# Shaping a minibinder against the RelE toxin

The starting design is a 63-residue helical minibinder, with a loop joining its first and second helices. It has no settled position on its target, the addiction module toxin RelE from Planctomycetota, so we begin without dependable contacts to reason from.

The target, possibly one domain of the full protein: MSGYNIHEDNSSYERALKRLTKKYPHAGQDIKEECERIKHGSNIGNCIPGSGCKFHKLEVASSDLQRSKKNSFRVIFYSLEPKDLWLLFCYFKGEQQSVPLQDLWDMAKELNIKQ

The starting design: PPNLYELTEENREIGAKAYAEHLRKYKNGEPGHIPEFVVELFPKMSEAQFDRFLARAEKLAAQ

A model of the two together, with the target as the first chain:
């Protein structure tokens, strides 16, 4: 069993992606390509300290920025046990250093995971 | 000008031309290039300045 189920249809992520693509028109494609690799077992990024590894931060190379290591997007996943990941947020590394942990928990609360 | 990282009217125009070239290259899936000075200008722009920058770049790209 490798890979993850990725849930991308949530409002916090959709709003963040819309803002990001205004400046970097191919950001959605870049993130989607990386998500496909994650579904097949790729690394989901680094645990965000203080979150109990409920949030992971993944760097995604930007085709708008020649895939430079310096200029990448950051995508934040909410990870549930077992293998489900929710896209919570994304941003450009050069414009935002971090996301406050409370904001991430608020975004996770907005997810309607109740069935 | 040597201070391309400053938000001036001249640098906005230079940046819009460079961004337009990127848009033309990416129209059909070619690798793009947004120069680093343009990326550094983005957070210095107000929303109104950015909207005008983007509109200008899109107009240039359509030429």

All structures and binding effects here, however plausible, are computed predictions rather than measurements. Every substitution is in the binder, and each variant is built on, and compared with, the best design so far.

## The binder's loop and its second and third helices

Which better describes the variant with Ile34Thr in the loop and Phe42Tyr in the second helix: a stronger binder than the starting design, or a weaker one?

Prediction: A weaker one. Both substitutions put a hydroxyl group where there was only hydrocarbon. Neither design docks convincingly, so contacts cannot tell us which change matters.

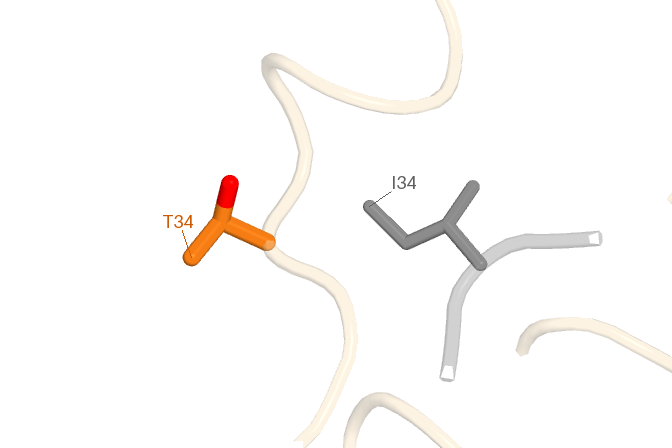
Ile34Thr, with the old binder laid onto the new pose, the old side chain gray and the new one orange; target residues, blue in these close-ups, are too distant to be drawn. The close-ups each come from a single predicted structure, whose polar contacts are dashed; the description keeps to bonds found in a majority of the models.

Is binding to the target preserved with Phe42Leu alone?

Prediction: No, it is reduced. Leucine keeps the position hydrophobic but gives up the flat ring. That might cost packing, though the binder's placement is still too uncertain to say.

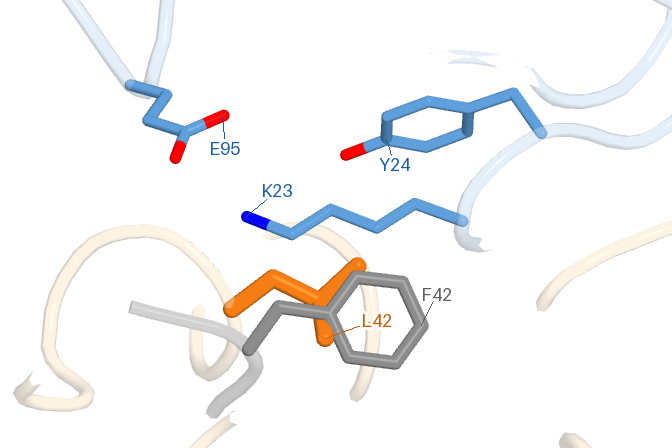
Phe42Leu with target Lys23, Tyr24 and Glu95.

Would the binder bind better or worse after Phe50Trp, in the third helix?

Prediction: Worse, apparently. The larger ring brings no reliable pose, and we have no contacts to explain the decline.

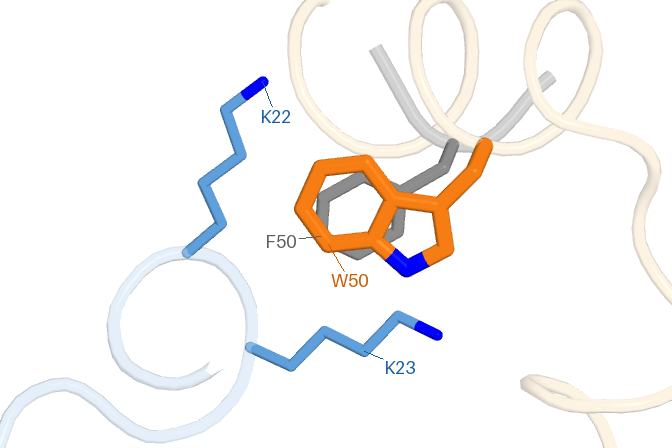
Phe50Trp with target Lys22 and Lys23.

Might the variant with Phe42His and Pro43Glu be expected to bind more poorly?

Prediction: Yes, poorer binding is expected. Two nonpolar neighbors in the second helix become polar, one of them charged. The binder remains unsettled, and their effects cannot be separated.

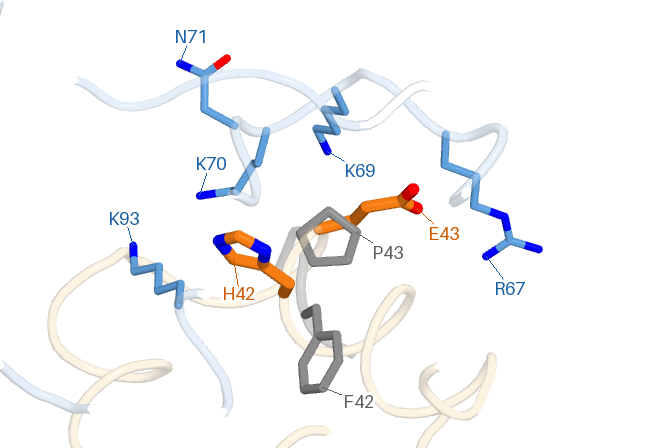
Phe42His and Pro43Glu, with the old binder laid onto the new pose, near target Arg67, Lys69, Lys70, Asn71 and Lys93.

How does Glu36Asp, near the start of the second helix, change affinity for the target?

Prediction: It probably raises it. The side chain keeps its charge and shortens by one carbon. Asp36 has no consistent contact with the target, so the interface does not explain the gain. Aspartate often suits the beginning of a helix, and it may help indirectly. This variant becomes the best design so far, and we now have a modelled pose with contacts to examine.

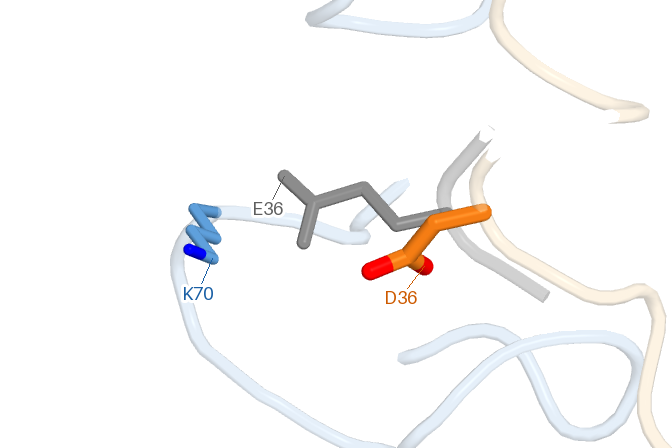
Glu36Asp with target Lys70.

## Around target Lys22, Lys23 and Glu95

With Asp36 in place, is the Phe50Trp variant a stronger binder than the best design so far, or a weaker one?

Prediction: A weaker one. Phe50 rests against target Lys22 and Lys23. Although lysine ends in a charge, its long carbon chain offers a good surface for an aromatic ring. With tryptophan the pose becomes uncertain, perhaps because the double ring is too large.

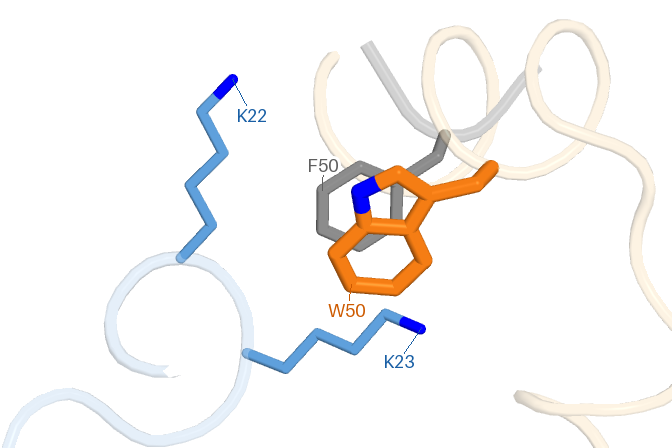
Phe50Trp beside target Lys22 and Lys23.

Is binding preserved when Tyr19Leu, in the first helix, is combined with His33Arg, in the loop?

Prediction: No, it is greatly reduced. Tyr19 hydrogen-bonds to the backbone of target Lys22 and Lys23, while His33 lies against target Leu65 and Gln66. Leucine has no hydroxyl to offer, and arginine brings a long, charged chain to a partly hydrophobic spot. Either could explain why the variant has no dependable pose.

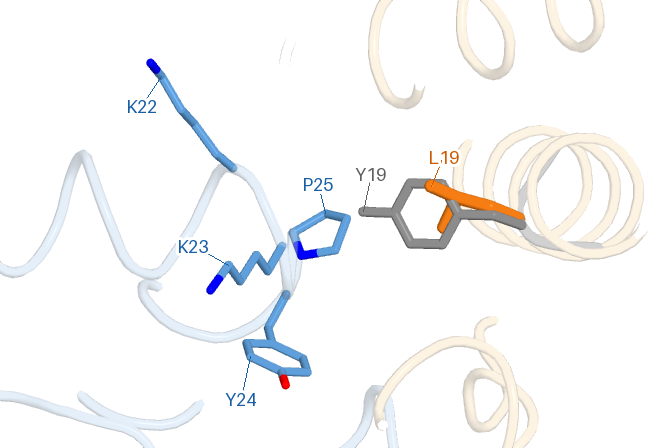
Tyr19Leu, laid onto the earlier design's pose, with target Lys22, Lys23, Tyr24 and Pro25.

Would the binder bind better or worse after Phe50Tyr?

Prediction: Much worse, apparently. Just one hydroxyl is added to the ring that meets target Lys22 and Lys23, yet the binder no longer docks reliably. The position may lack room for that group, or a partner to hydrogen-bond with it.

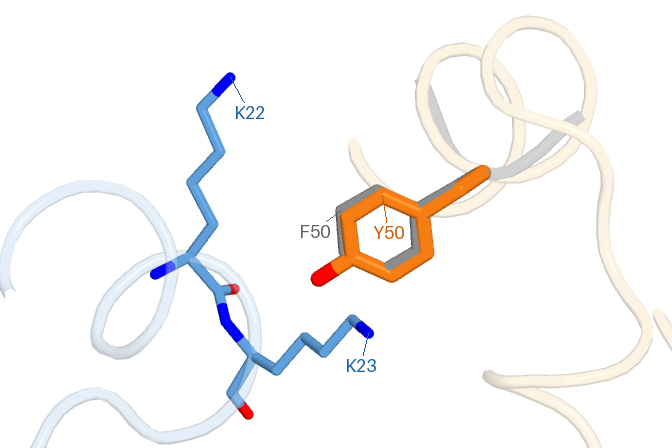
Phe50Tyr, laid onto the earlier design's pose, with target Lys22 and Lys23.

Might the Pro43Asp variant be expected to bind more poorly?

Prediction: Yes, far poorer binding is expected. Pro43 only grazes target Glu95, and with aspartate there the placement is in doubt. Repulsion between two negative charges is a reasonable inference: even a light contact can be sensitive to charge.

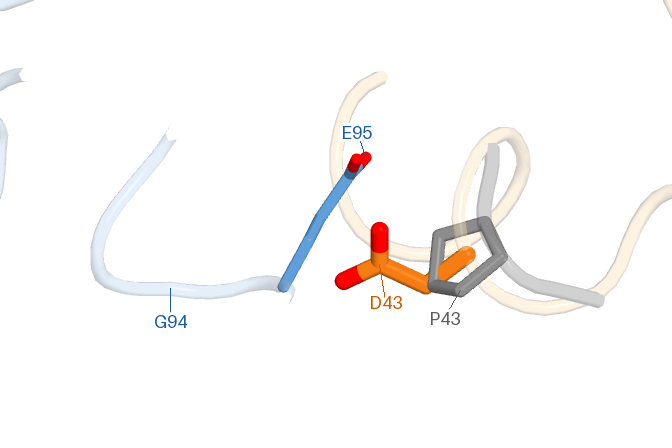
Pro43Asp, laid onto the earlier design's pose, with target Gly94 and Glu95.

How do Arg12Ile, in the first helix, and Pro43Leu together change affinity?

Prediction: They probably lower it sharply. Arg12 has no regular partner on the target, Pro43 brushes target Glu95, and the variant has no clear pose. Such sparse contacts do not explain the loss, and we cannot assign it to either substitution.

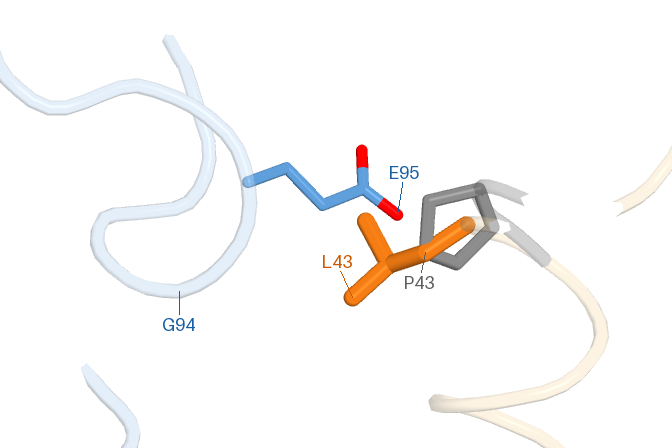
Pro43Leu, laid onto the earlier design's pose, with target Gly94 and Glu95.

## Around target Tyr24 and Asp64

Does combining His22Asn, in the first helix, with Ile34Lys give a stronger binder or a weaker one?

Prediction: A much weaker one. The binder's His22 both lies against target Asp64 and hydrogen-bonds to it. Ile34 packs against target Tyr24 and Asp64, and its backbone hydrogen-bonds to that of Asp64. The variant cannot be placed with confidence. Lysine might seem a natural partner for an aspartate, but this pair removes a ring and a branched hydrophobic side chain, and the lost packing may matter more.

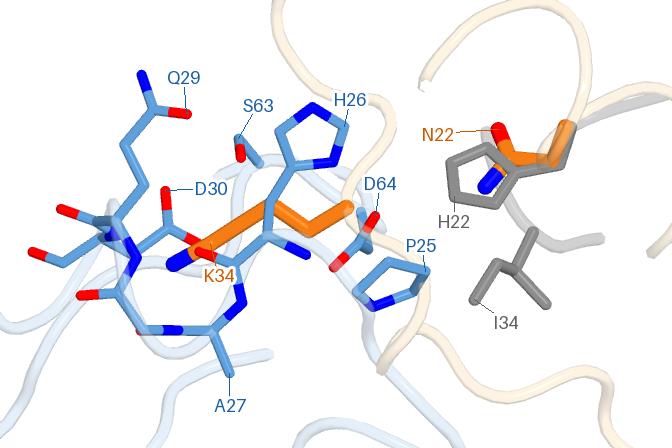
Ile34Lys and His22Asn, laid onto the earlier design's pose, with target Pro25 through Asp30, Ser63 and Asp64.

Is binding preserved in the variant with Tyr19Asp and Ile34Met?

Prediction: No, it falls steeply, and the pose is no longer reliable. Aspartate is much shorter than Tyr19 and would normally be unable to donate a hydrogen bond to the backbone of target Lys22 or Lys23. Methionine stays hydrophobic but lacks the branched shape that Ile34 sets against target Tyr24 and Asp64. Either change, or both, may be responsible.

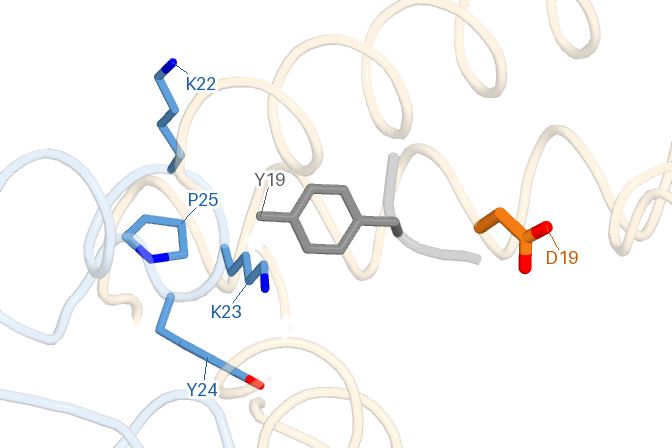
Tyr19Asp, laid onto the earlier design's pose, with target Lys22, Lys23, Tyr24 and Pro25.

Would the Asp36 design bind better or worse after Phe42Leu?

Prediction: Far worse, apparently. We can now see Phe42 nestling against target Lys23 and Tyr24, whereas the leucine variant finds no firm position. A broad ring probably covers the lysine chain and the aromatic tyrosine in a way that a smaller hydrophobic group cannot.

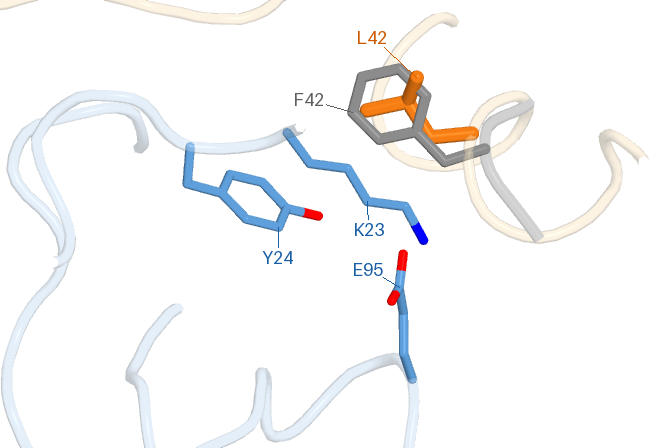
Phe42Leu, laid onto the earlier design's pose, with target Lys23, Tyr24 and Glu95.

## Target Phe92 and the third helix's lysine contacts

Might the variant with Val39Ile, in the second helix, be expected to bind more poorly?

Prediction: Yes, and by a wide margin. Val39 sits against Phe92, on a strand of the target. Isoleucine adds just one carbon, but the docking becomes uncertain, which suggests a very snug fit.

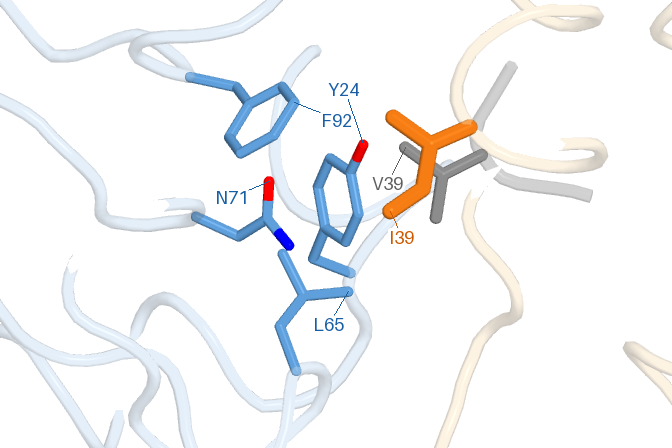
Val39Ile with target Tyr24, Leu65, Asn71 and Phe92.

How does Val39Tyr change affinity?

Prediction: It probably lowers it greatly. A ring could in principle stack with target Phe92, but no trustworthy pose replaces the valine contact. As with isoleucine, lack of space is a likely reason.

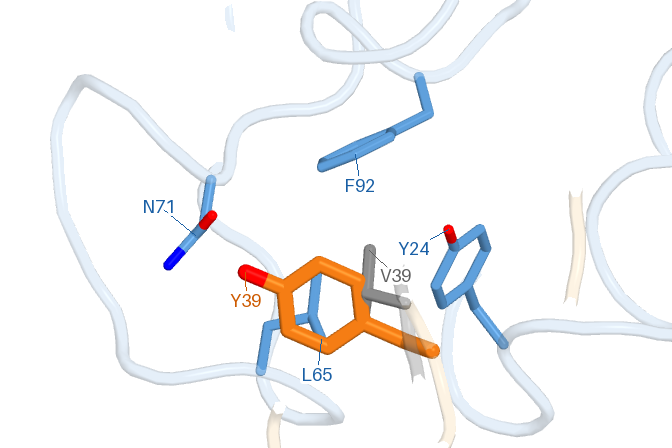
Val39Tyr with target Tyr24, Leu65, Asn71 and Phe92.

Which better describes the Phe50Arg variant: a stronger binder than the best design so far, or a weaker one?

Prediction: A far weaker one, without a settled pose. Arginine removes the ring from target Lys22 and Lys23 and brings a positive charge toward theirs. Taken with tryptophan and tyrosine, this suggests that position 50 needs both the size and the nonpolar character of phenylalanine.

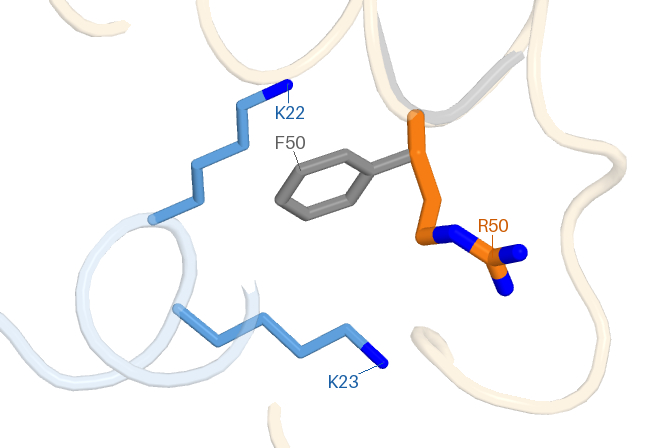
Phe50Arg, laid onto the earlier design's pose, with target Lys22 and Lys23.

## The target's loops and the stretch from Phe92 to Glu95

Is binding preserved in the variant with His22Tyr and His33Ile?

Prediction: Preserved and greatly improved. Where His22 met only target Asp64, Tyr22 keeps that packing and hydrogen bonding, leans on target Pro25 and hydrogen-bonds to target His26. Ile33 lies against target Leu65 and Gln66, as His33 did. Elsewhere, the binder's Glu40 gains a salt bridge with target Lys70.

Tyrosine's longer reach plausibly connects two target loops, while isoleucine may be a better match for leucine. Neither substitution is tested alone, so the credit belongs to the pair. Both join Asp36 in the best design so far.

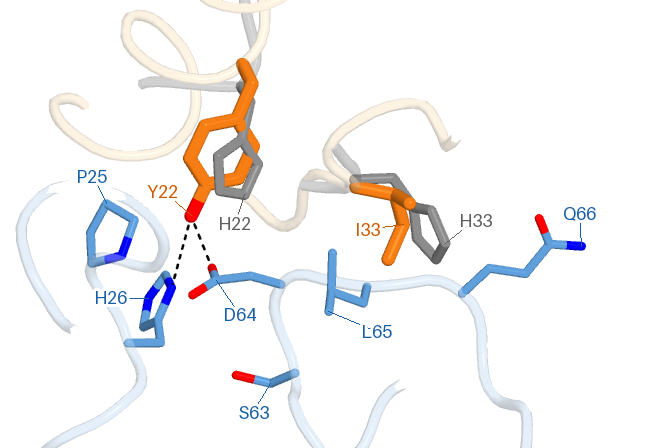
His22Tyr and His33Ile with target Pro25, His26, Ser63, Asp64, Leu65 and Gln66.

Would this design bind better or worse after Asp36Trp?

Prediction: Much worse, apparently. Here Asp36 makes only glancing contact with target Gln66 and Asn71, yet tryptophan leaves the binder without a convincing position. A bulky ring may crowd these polar residues, or the helix may miss its aspartate; the contacts do not decide between them.

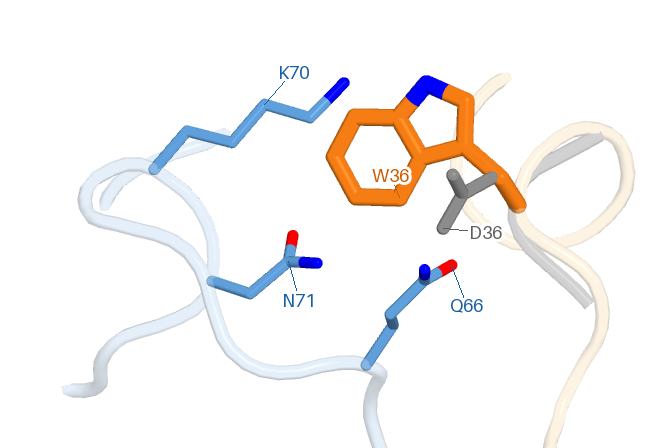
Asp36Trp, laid onto the earlier design's pose, with target Gln66, Lys70 and Asn71.

Might Pro43Leu, added by itself to the design with Tyr22, Ile33 and Asp36, be expected to weaken binding?

Prediction: No; it should bind better. Pro43 packs only against target Glu95, while Leu43 also reaches target Phe92 and Gly94. The binder's Asp51 gains a salt bridge with target Lys22, and the one between Glu40 and target Lys70 is lost. The wider nonpolar contact is a plausible source of the gain, and the substitution is kept.

Recall that Pro43Leu fares badly alongside Arg12Ile. That variant also lacks Tyr22 and Ile33, so the difference could come from Arg12Ile or from the surrounding design.

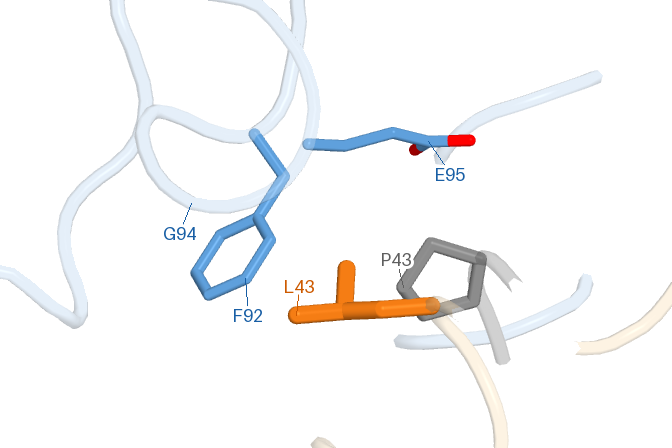
Pro43Leu with target Phe92, Gly94 and Glu95.

## What this surface of RelE asks of a binder

The best design overall carries His22Tyr, His33Ile, Glu36Asp and Pro43Leu. It is predicted to bind far better than the starting design, with a confidently modelled interface.

Its sequence: PPNLYELTEENREIGAKAYAEYLRKYKNGEPGIIPDFVVELFLKMSEAQFDRFLARAEKLAAQ

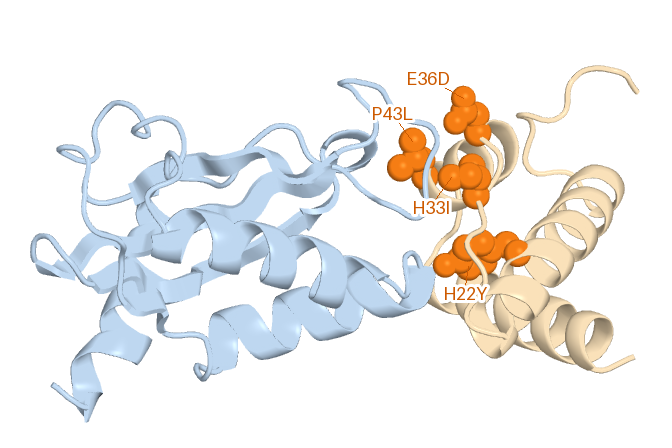
The whole final complex, with the target pale blue, the binder pale orange and the side chains that differ from the start as orange spheres.

The predictions favor aromatic side chains along the target's stretch from Lys22 to His26. On the binder's first helix, Tyr19 hydrogen-bonds to the backbone of target Lys23, Tyr22 lies on target Pro25 and Asp64 while hydrogen-bonding to the latter, and Tyr26 covers target Pro25 and His26. Phenylalanine is preferred at binder position 42, against target Lys23 and Tyr24, and at position 50, against target Lys22 and Lys23. The binder's Asp51 adds a salt bridge with target Lys22, although neither it nor Tyr26 is tested by substitution.

Elsewhere they favor branched hydrophobic side chains of the right size. In the binder's loop, Ile33 meets target Leu65, and Ile34 packs against target Tyr24, Asp64 and Leu65 while pairing its backbone with that of Asp64. The evidence for these isoleucines, as for Tyr19 and Tyr22, comes from paired substitutions. Target Phe92 is best served by a small valine at binder position 39 and, in this design, a leucine at 43 that also reaches target Gly94 and Glu95. Position 36 does best with a short aspartate, despite having little direct contact.

The predictions argue against extra bulk at binder positions 36, 39 and 50, against losing the phenyl ring at 42, and against placing an acid at 43 near target Glu95 or a positive charge at 50 near the target's lysines. Even one added carbon or hydroxyl can be costly in these models, so close shape matching appears to matter as much as the general class of side chain.